# Substitutions in an antibody Fv modelled against thiosulfate sulfurtransferase GlpE

The target is the bacterial thiosulfate sulfurtransferase GlpE: MNNFKRISTTDANELILRQTNLIDIRDQNSFNTRHIDNAINLNDENIESFIKEADKKIPTIVYCYHGHSSQNAAQYLSSMGFTEVYSVDGGFEDWKKSVI

The starting Fv, numbered sequentially along its heavy (H:) and light (L:) chains, is: VH: QVQLVQSGGEVKKPGASVKVSCKASGYRLSLLIISWVRQAPGQGLEWMGWINLEVGVANYEQKFQGRVTMTTDTSTGTAYMELRSLTSDDTAVYYCARYSLIVFSGSFNFIMDVWGQGTTVTVSS VL: DIQLTQSPDSLAVSLGERATINCKSSQSLLSSDSGKNDLAWYQQKPGQPPKLLIYWASTRASGVPDRFSGSGSGTDFTLTISSLQAEDVAVYYCQQNYGPSVTFGGGTKVDIK

Here is the predicted structure of the unmutated complex.
């Protein structure tokens, strides 16, 4: 049905050890304050160039604040031909607790 | 602006298939997602799924899985919806609509902001 | 699936008077990430396709007159037409895309009294 999967922060920590597109859709101030290492802050200014230039065959992991908006973004990227897309349950607010 | 023009109405017998077309035109055809929605006589709107016009990736509502196939012809900018094994319950107006992403500060959402004129499909014996 | 229930099924309102249409969701449409509700309103005039009026529960789409407003949050939403015009005779639908499936309310028919 959907072309993306929901994953835990634990599973996300394992996936990012591989080559991935790691996508943070939070606002720029939140991103600049703290984000998961190597994340790209995706917004309306860069989304078209990201879709055009990204490697769509590697895993793409999307996170937001709490894990809801990232599902919509994951669905959108799946519709754009990204073949392995994940949304992180709990978002950055949960993920930050397990990173350090 | 994007315009969506659909194929003409069709009359079908039970057990047949119907294929409705939706041709997109306008300045910004890239990244276009087409949603399909139907409306039975005197009834409300029922979402069927969507397809990316350029890439051809589709997602179907569970009720229609196995009976619906959505395809594209990128050379003409046309989306197609084929519904198989028709019954009288499939009599409806079938709409295509642009399924547009709106992005605002940590929010991703979708709206159907441009609609085709509709295609009436009548299934009768 | 998220069910949307509209009320009333139909109403008749005098020209220039206020029309109020309700939509109730079987679960909250409020996103904790955005603080926005994933609810839209559509107008469908006789013989025409639907037209988007409102998204995020309260944001008017481009070109939609100020007399149309949306309100509510969570599970309870309202579309208000502050001063009904003749061209507002239509069926109005709420729609959610909070869940993986898009669903619509059953519609509310608005007529002139």
């Amino acid at each position: 049905m959907n072309n993306f999967k929901r994953i835990s922060t634990t599973d996300a920590n394992e996936l990012i050890l591989r080559q991935t597109n790691l996508i943070d859709i939070r606002d720029q101030n939140s991103f600049n304050t703290r984000h998961i290492d190597n994340a790209i802050n995706l917004n309306d200014e860069n989304i078209e160039s990201f879709i055009k230039e990204a490697d769509k065959k590697i895993p793409t992991i999307v996170y937001c604040y709490h894990g809801h908006s990232s599902q919509n973004a994951a669905q959108y990227l799946s519709s754009m031909g990204f073949t392995e897309v994940y949304s992180v349950d709990g978002g950055f607010e949960d993920w930050k607790k397990s990173v350090i | 602006q994007v315009q969506l023009v659909q194929s003409g109405g069709e009359v079908k017998k039970p057990g047949a298939s119907v294929k409705v077309s939706c041709k997109a035109s306008g300045y910004r055809l890239s990244l276009l997602i087409i949603s399909w929605v139907r409306q039975a006589p005197g009834q409300g709107l029922e979402w069927m799924g969507w397809i990316n016009l350029e890439v051809g990736v589709a997602n179907y509502e569970q009720k229609f899985q196995g009976r619906v196939t959505m395809t594209t012809d990128t050379s003409t900018g046309t989306a197609y919806m084929e519904l198989r094994s028709l019954t009288s319950d499939d009599t409806a107006v079938y709409y295509c609509a642009r399924y547009s992403l709106i992005v605002f500060s940590g929010s991703f959402n979708f709206i159907m902001d441009v609609w085709g004129q509709g295609t009436t499909v009548t299934v009768s014996s | 699936d998220i069910q949307l229930t509209q009320s009333p099924d139909s109403l008749a309102v005098s020209l220039g008077e206020r029309a109020t249409i309700n939509c109730k969701s079987s679960q909250s449409l409020l996103s904790s990430d955005s603080g926005k509700n994933d609810l839209a309103w559509y107008q469908q005039k006789p013989g025409q396709p639907p037209k988007l009026l409102i998204y995020w529960a309260s944001t008017r789409a481009s070109g939609v007159p100020d007399r149309f407003s949306g309100s509510g949050s969570g599970t309870d939403f309202t579309l208000t037409i502050s001063s009904l015009q003749a061209e507002d005779v239509a069926v109005y639908y709420c729609q959610q895309n909070y869940g993986p499936s898009v669903t619509f309310g059953g519609g509310t028919k608005v007529d002139i009294k």

All structures and outcomes described here are model predictions, and none has been checked by experiment.

## Round 1: H:L101P + H:F108P + L:P100V

This combination is predicted to be damaging. In CDR-H3, H:L101 rests on the target's Y76, while H:F108 lies against I25, I47, N72 and A73 and hydrogen-bonds to N72 through its backbone. Neither proline maintains a target contact. New packing by L:V100 on F4, and by H:F104 on I25, L42 and N43, apparently cannot compensate.

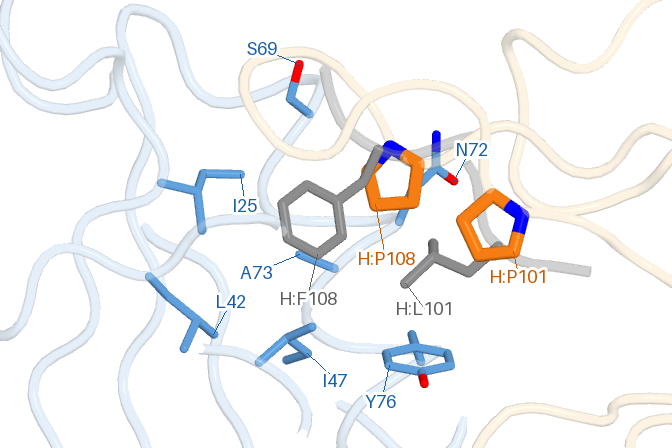
H:F108P and H:L101P near target I25, I47, N72 and Y76, with old side chains gray, new ones orange and target residues blue. Here and below, any dashes link polar atoms that lie close in one sampled model; the text goes by what most predictions agree on, which may be fewer bonds.

## Round 2: H:N52I + H:V55I

These CDR-H2 substitutions are predicted to be tolerated, leaving the starting design as the incumbent. H:N52 exchanges its hydrogen bond to the S79 backbone for packing on M80, which position H:55 continues to touch. Nonpolar contact may offset the lost bond, although H:R28 also gives up its salt bridge to E48.

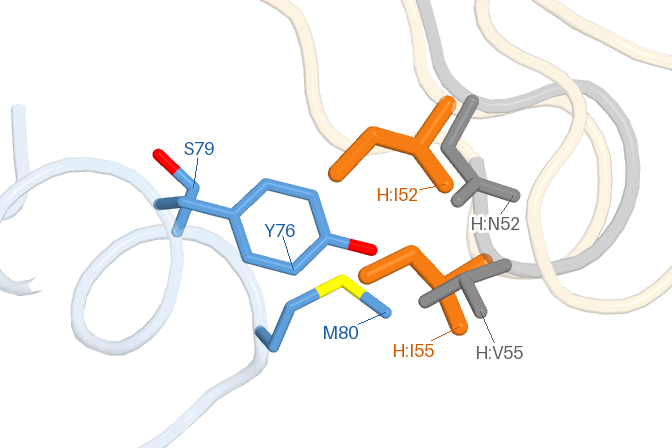
H:N52I and H:V55I beside target Y76, S79 and M80, with the old binder laid onto the new pose.

## Round 3: H:G106V + L:S31M + L:Y98L

Severe damage is predicted, and the complex can no longer be modelled reliably. In the incumbent, the H:G106 backbone bonds to S69, while L:S31 and the L:Y98 backbone bond to H68. Hydrophobic replacements may crowd this polar region, but their individual effects cannot be separated.

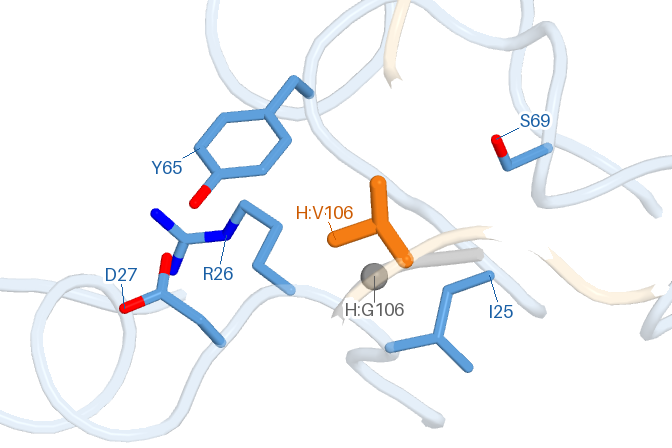
H:G106V with target I25, R26, D27, Y65 and S69.

## Round 4: L:D33S + L:S34K + L:Y98W

The three substitutions are predicted to be tolerated, and the incumbent stays. L:D33, in CDR-L1, hydrogen-bonds to the target backbone from Y65 to S69, whose amide groups would suit a carboxylate. Serine only grazes Y65, and L:K34 sits loosely by D27 and Y65. L:W98 still packs against and bonds to H68, and L:S31 gains a backbone bond to S69, which may help explain why losing the aspartate costs so little here.

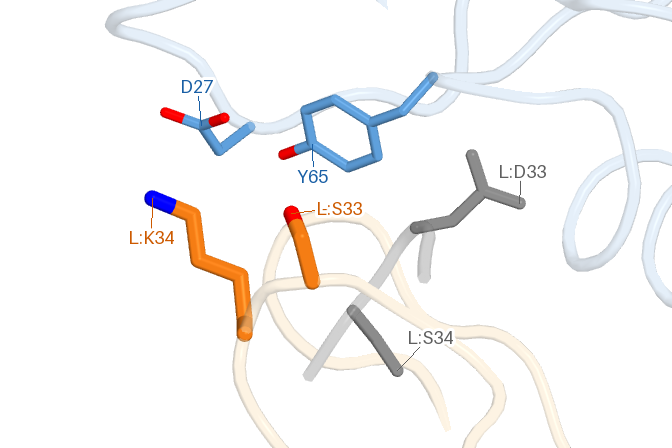
L:D33S and L:S34K near target D27 and Y65, with the old binder laid onto the new pose.

## Round 5: H:V103H + L:D33S

This pair is predicted to be damaging. H:V103 packs on N43 and D44, whereas histidine engages only D44, adding a hydrogen bond. L:S33 touches Y65 but again lacks the aspartate's network, and L:S32 and L:Y98 lose contacts with H66 and H68, respectively. Since L:D33S is tolerated in round 4, either the histidine or the absence of the other light-chain changes could be responsible.

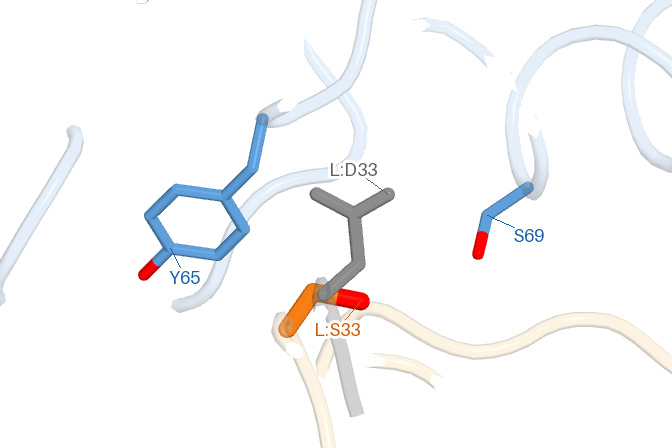
L:D33S beside target Y65 and S69, with the old binder laid onto the new pose.

## Round 6: H:A58N + H:F108V + L:S31L

These substitutions are predicted to be highly damaging, yielding no dependable binding mode. Valine is probably too short to replace H:F108 against I25, I47 and A73, and leucine cannot reproduce the L:S31 bond to H68. H:A58 only brushes N3 in the incumbent, though its replacement may also contribute.

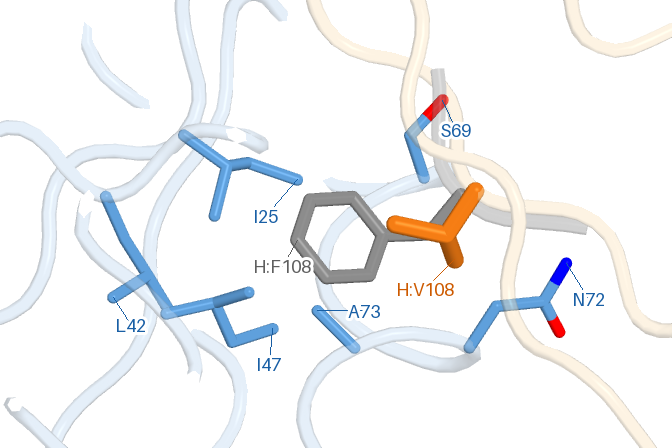
H:F108V amid target I25, L42, I47, S69, N72 and A73.

## Round 7: H:L31V + H:N59I + L:D33Y

The predicted effect is strongly damaging, with no convincing placement of the Fv. The substitutions shorten the side chain that packs on E48, remove the amide that bonds to the M1 backbone, and put a bulky ring in place of L:D33. Crowding of the C64–S69 segment is a plausible but unisolated cause.

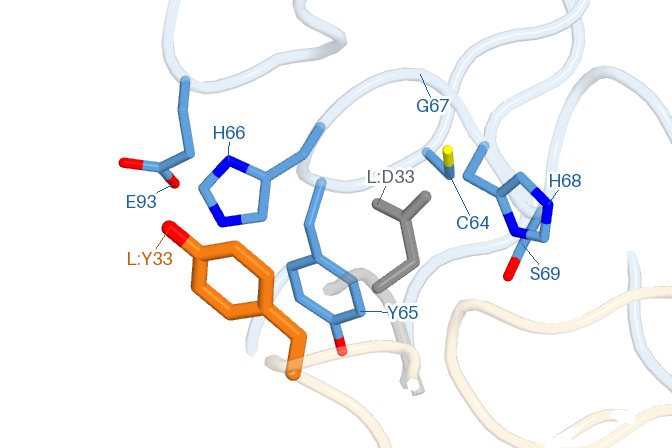
L:D33Y against target C64–S69 and E93, with the variant laid onto the earlier design's pose.

## Round 8: H:N52K + H:A58G + H:L101D

Together these are predicted to be damaging, and the Fv shifts on the target. H:K52 packs on M80 instead of bonding to S79, H:G58 skims N2 rather than N3, and H:D101 loses Y76. A carboxylate is probably a poor substitute for leucine beside that ring. H:I33 and H:W50 also separate from M80 and Q75, respectively.

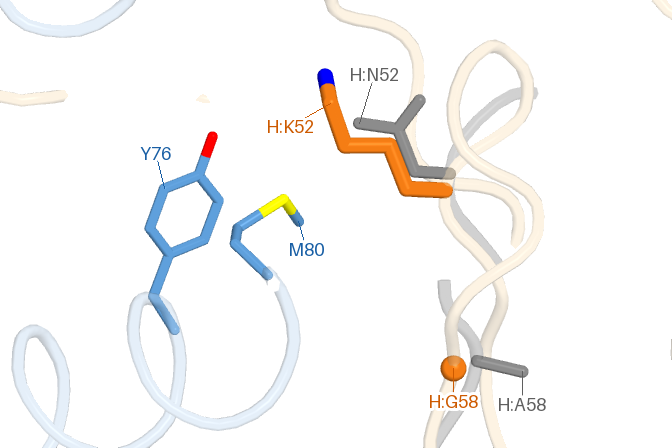
H:N52K and H:A58G with target Y76 and M80, the old binder laid onto the new pose.

## Round 9: H:F108W

This substitution is predicted to be advantageous, and the variant becomes the incumbent. Tryptophan retains the packing on I25, I47 and A73 and the backbone bond to N72, and reaches L42 in place of packing on N72. The larger ring probably fills this hydrophobic pocket more completely, outweighing the loss of the H:G106 bond to S69.

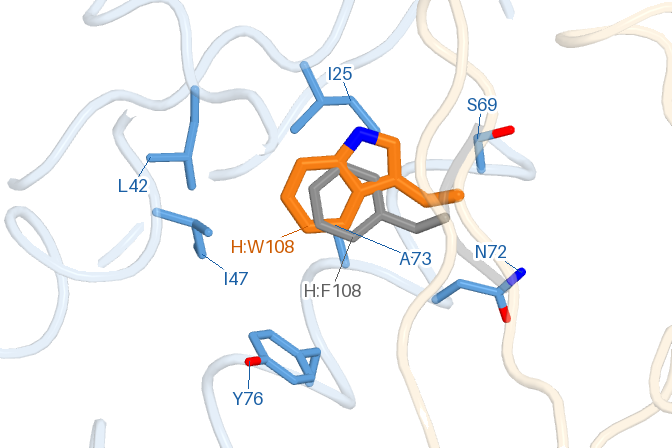
H:F108W among target I25, L42, I47, A73 and their neighbours.

## Round 10: H:L101W

The change is predicted to be severely damaging. Tryptophan keeps the leucine's contact with Y76 and extends to I47, but H:W108 loses I47 and H:N59 no longer packs on M1. The two indoles may compete for the same surface, so that enlarging one side chain compromises its neighbour.

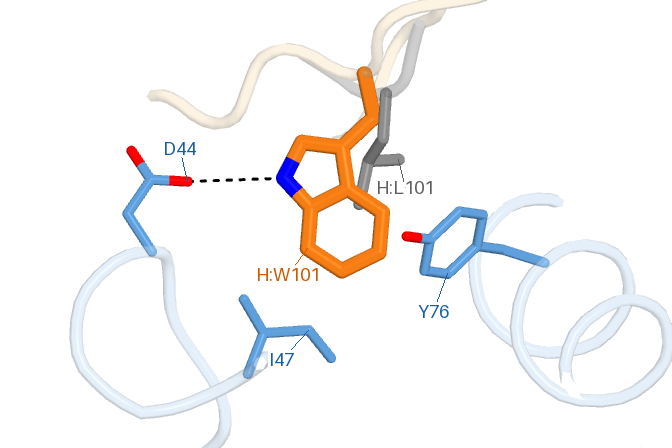
H:L101W beside target D44, I47 and Y76.

## Round 11: H:R28N

This CDR-H1 substitution is predicted to be tolerated and is not retained. Although H:R28 pairs with E48 in the starting design, it has no persistent contact in the incumbent. Asparagine forms a hydrogen bond to E48, while H:N59 loses its packing on M1. A peripheral polar bond may be worth little where water competes for it.

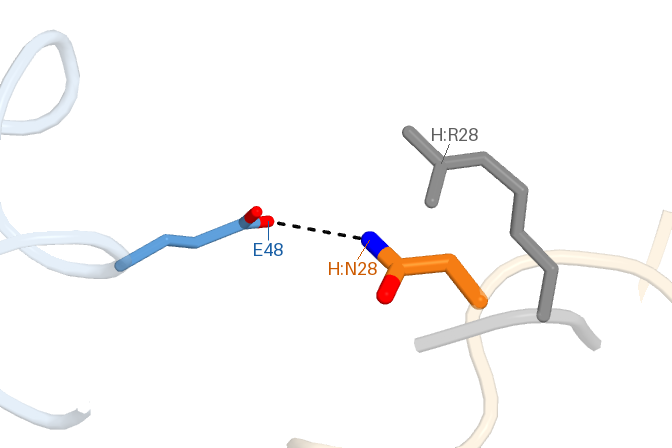
H:R28N next to target E48.

## Round 12: H:L29R + H:N109Q

The pair is predicted to be damaging. H:L29 has no stable target contact and arginine scarcely reaches E48, while glutamine forfeits the faint contact of H:N109 with N72. These small changes do not explain the outcome; the original residues may help shape their loops.

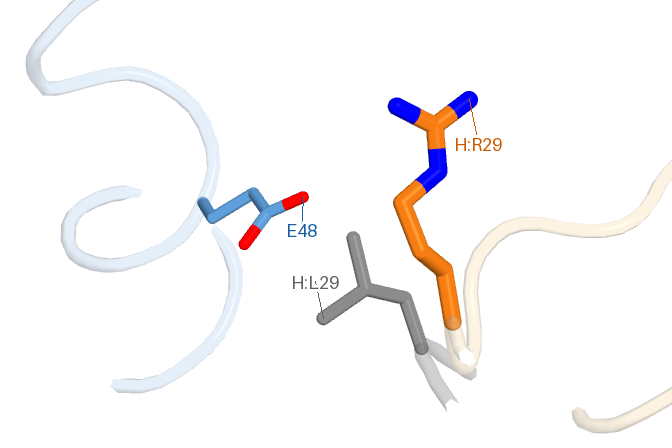
H:L29R near target E48.

## Round 13: H:R28N + H:S30E + L:P100L

This set is predicted to be advantageous, and all three substitutions enter the incumbent. In CDR-L3, L:P100 merely grazes N2, whereas leucine packs on F4, Q71 and N72. H:N28 and H:E30 make only marginal new contacts, with target E48 and K52 respectively, and H:N59 gains a bond to N3. The leucine's packing is a plausible source of the gain, but it is not tested alone.

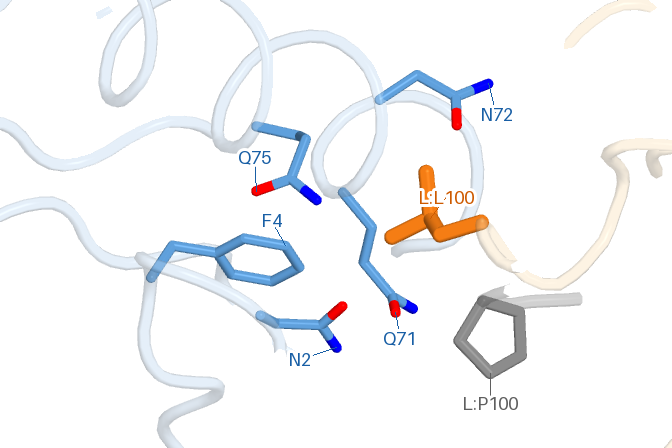
L:P100L with target N2, F4, Q71, N72 and Q75.

## Round 14: H:S105Q + H:F110G

Here the prediction is a damaging effect. H:Q105 packs on D27, which serine only approaches, but glycine removes the H:F110 ring from N72 and Y76. H:W108 shifts onto Y76 and loses its bond to N72, while H:W50 and H:N52 stop packing on S79. The phenylalanine may therefore support the surrounding interface as well as making its own contacts.

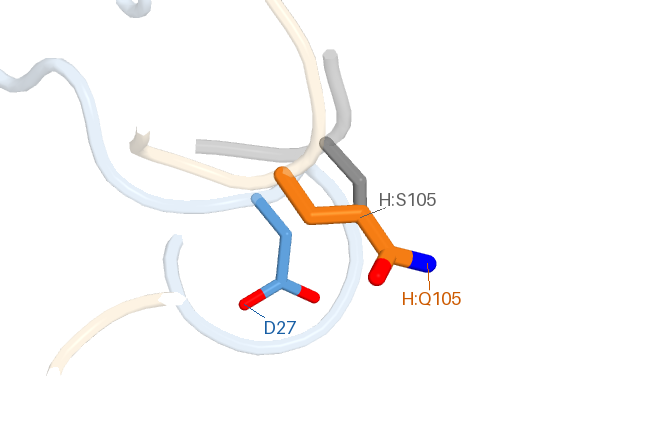
H:S105Q beside target D27.

## Round 15: H:V55T + H:G106S

These substitutions are predicted to be advantageous and are carried forward. Threonine, similar in shape to valine, preserves the packing on M80 and adds a hydrogen bond to the S79 backbone. H:S106 settles against R26 and Y65, which glycine hardly touches. Either change could supply the benefit, which comes despite L:L100 losing Q71.

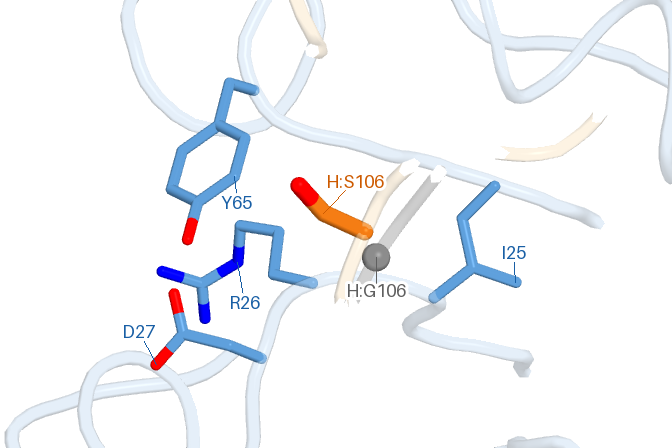
H:G106S with target I25, R26, D27 and Y65.

## The resulting design

The best design combines H:R28N + H:S30E + H:V55T + H:G106S + H:F108W + L:P100L. It is predicted to be far better than the start, with a confidently modelled interface.

Its sequence is: VH: QVQLVQSGGEVKKPGASVKVSCKASGYNLELLIISWVRQAPGQGLEWMGWINLETGVANYEQKFQGRVTMTTDTSTGTAYMELRSLTSDDTAVYYCARYSLIVFSSSWNFIMDVWGQGTTVTVSS VL: DIQLTQSPDSLAVSLGERATINCKSSQSLLSSDSGKNDLAWYQQKPGQPPKLLIYWASTRASGVPDRFSGSGSGTDFTLTISSLQAEDVAVYYCQQNYGLSVTFGGGTKVDIK

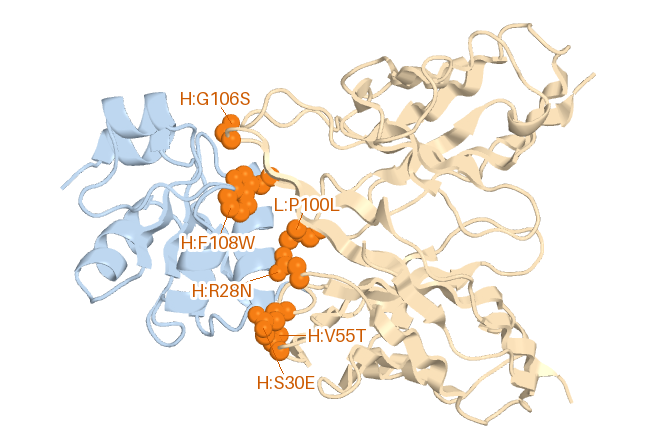
The final complex, with the target pale blue, the binder pale orange and the side chains that differ from the start as orange spheres.

## What the predictions favor against GlpE

The predictions favor a hydrophobic CDR-H3 core. Tryptophan at H:108 fits against I25, L42, I47 and A73, the only gain traced to a single substitution. Beside it, Y76 is covered by a medium-sized leucine at H:101, phenylalanine at H:110 and isoleucine at H:33. H:W50 packs on Q75 and S79, and leucine at L:100 reaches F4.

Around this core, the favored designs use compact polar side chains: H:N52 and H:T55 for the S79 backbone, H:N59 for M1 and N3, H:S106 against R26 and Y65, and L:S31 for H68. L:D33 engages the Y65–S69 backbone, although serine is tolerated there in one combination.

The clearest change to avoid is tryptophan at H:101 alongside H:W108. Evidence from combined substitutions also argues against proline or aspartate at H:101, smaller residues at H:108 or H:110, and bulkier, more hydrophobic side chains at H:106, L:31 or L:33. Adding a peripheral hydrogen bond to E48 brings no predicted benefit on its own.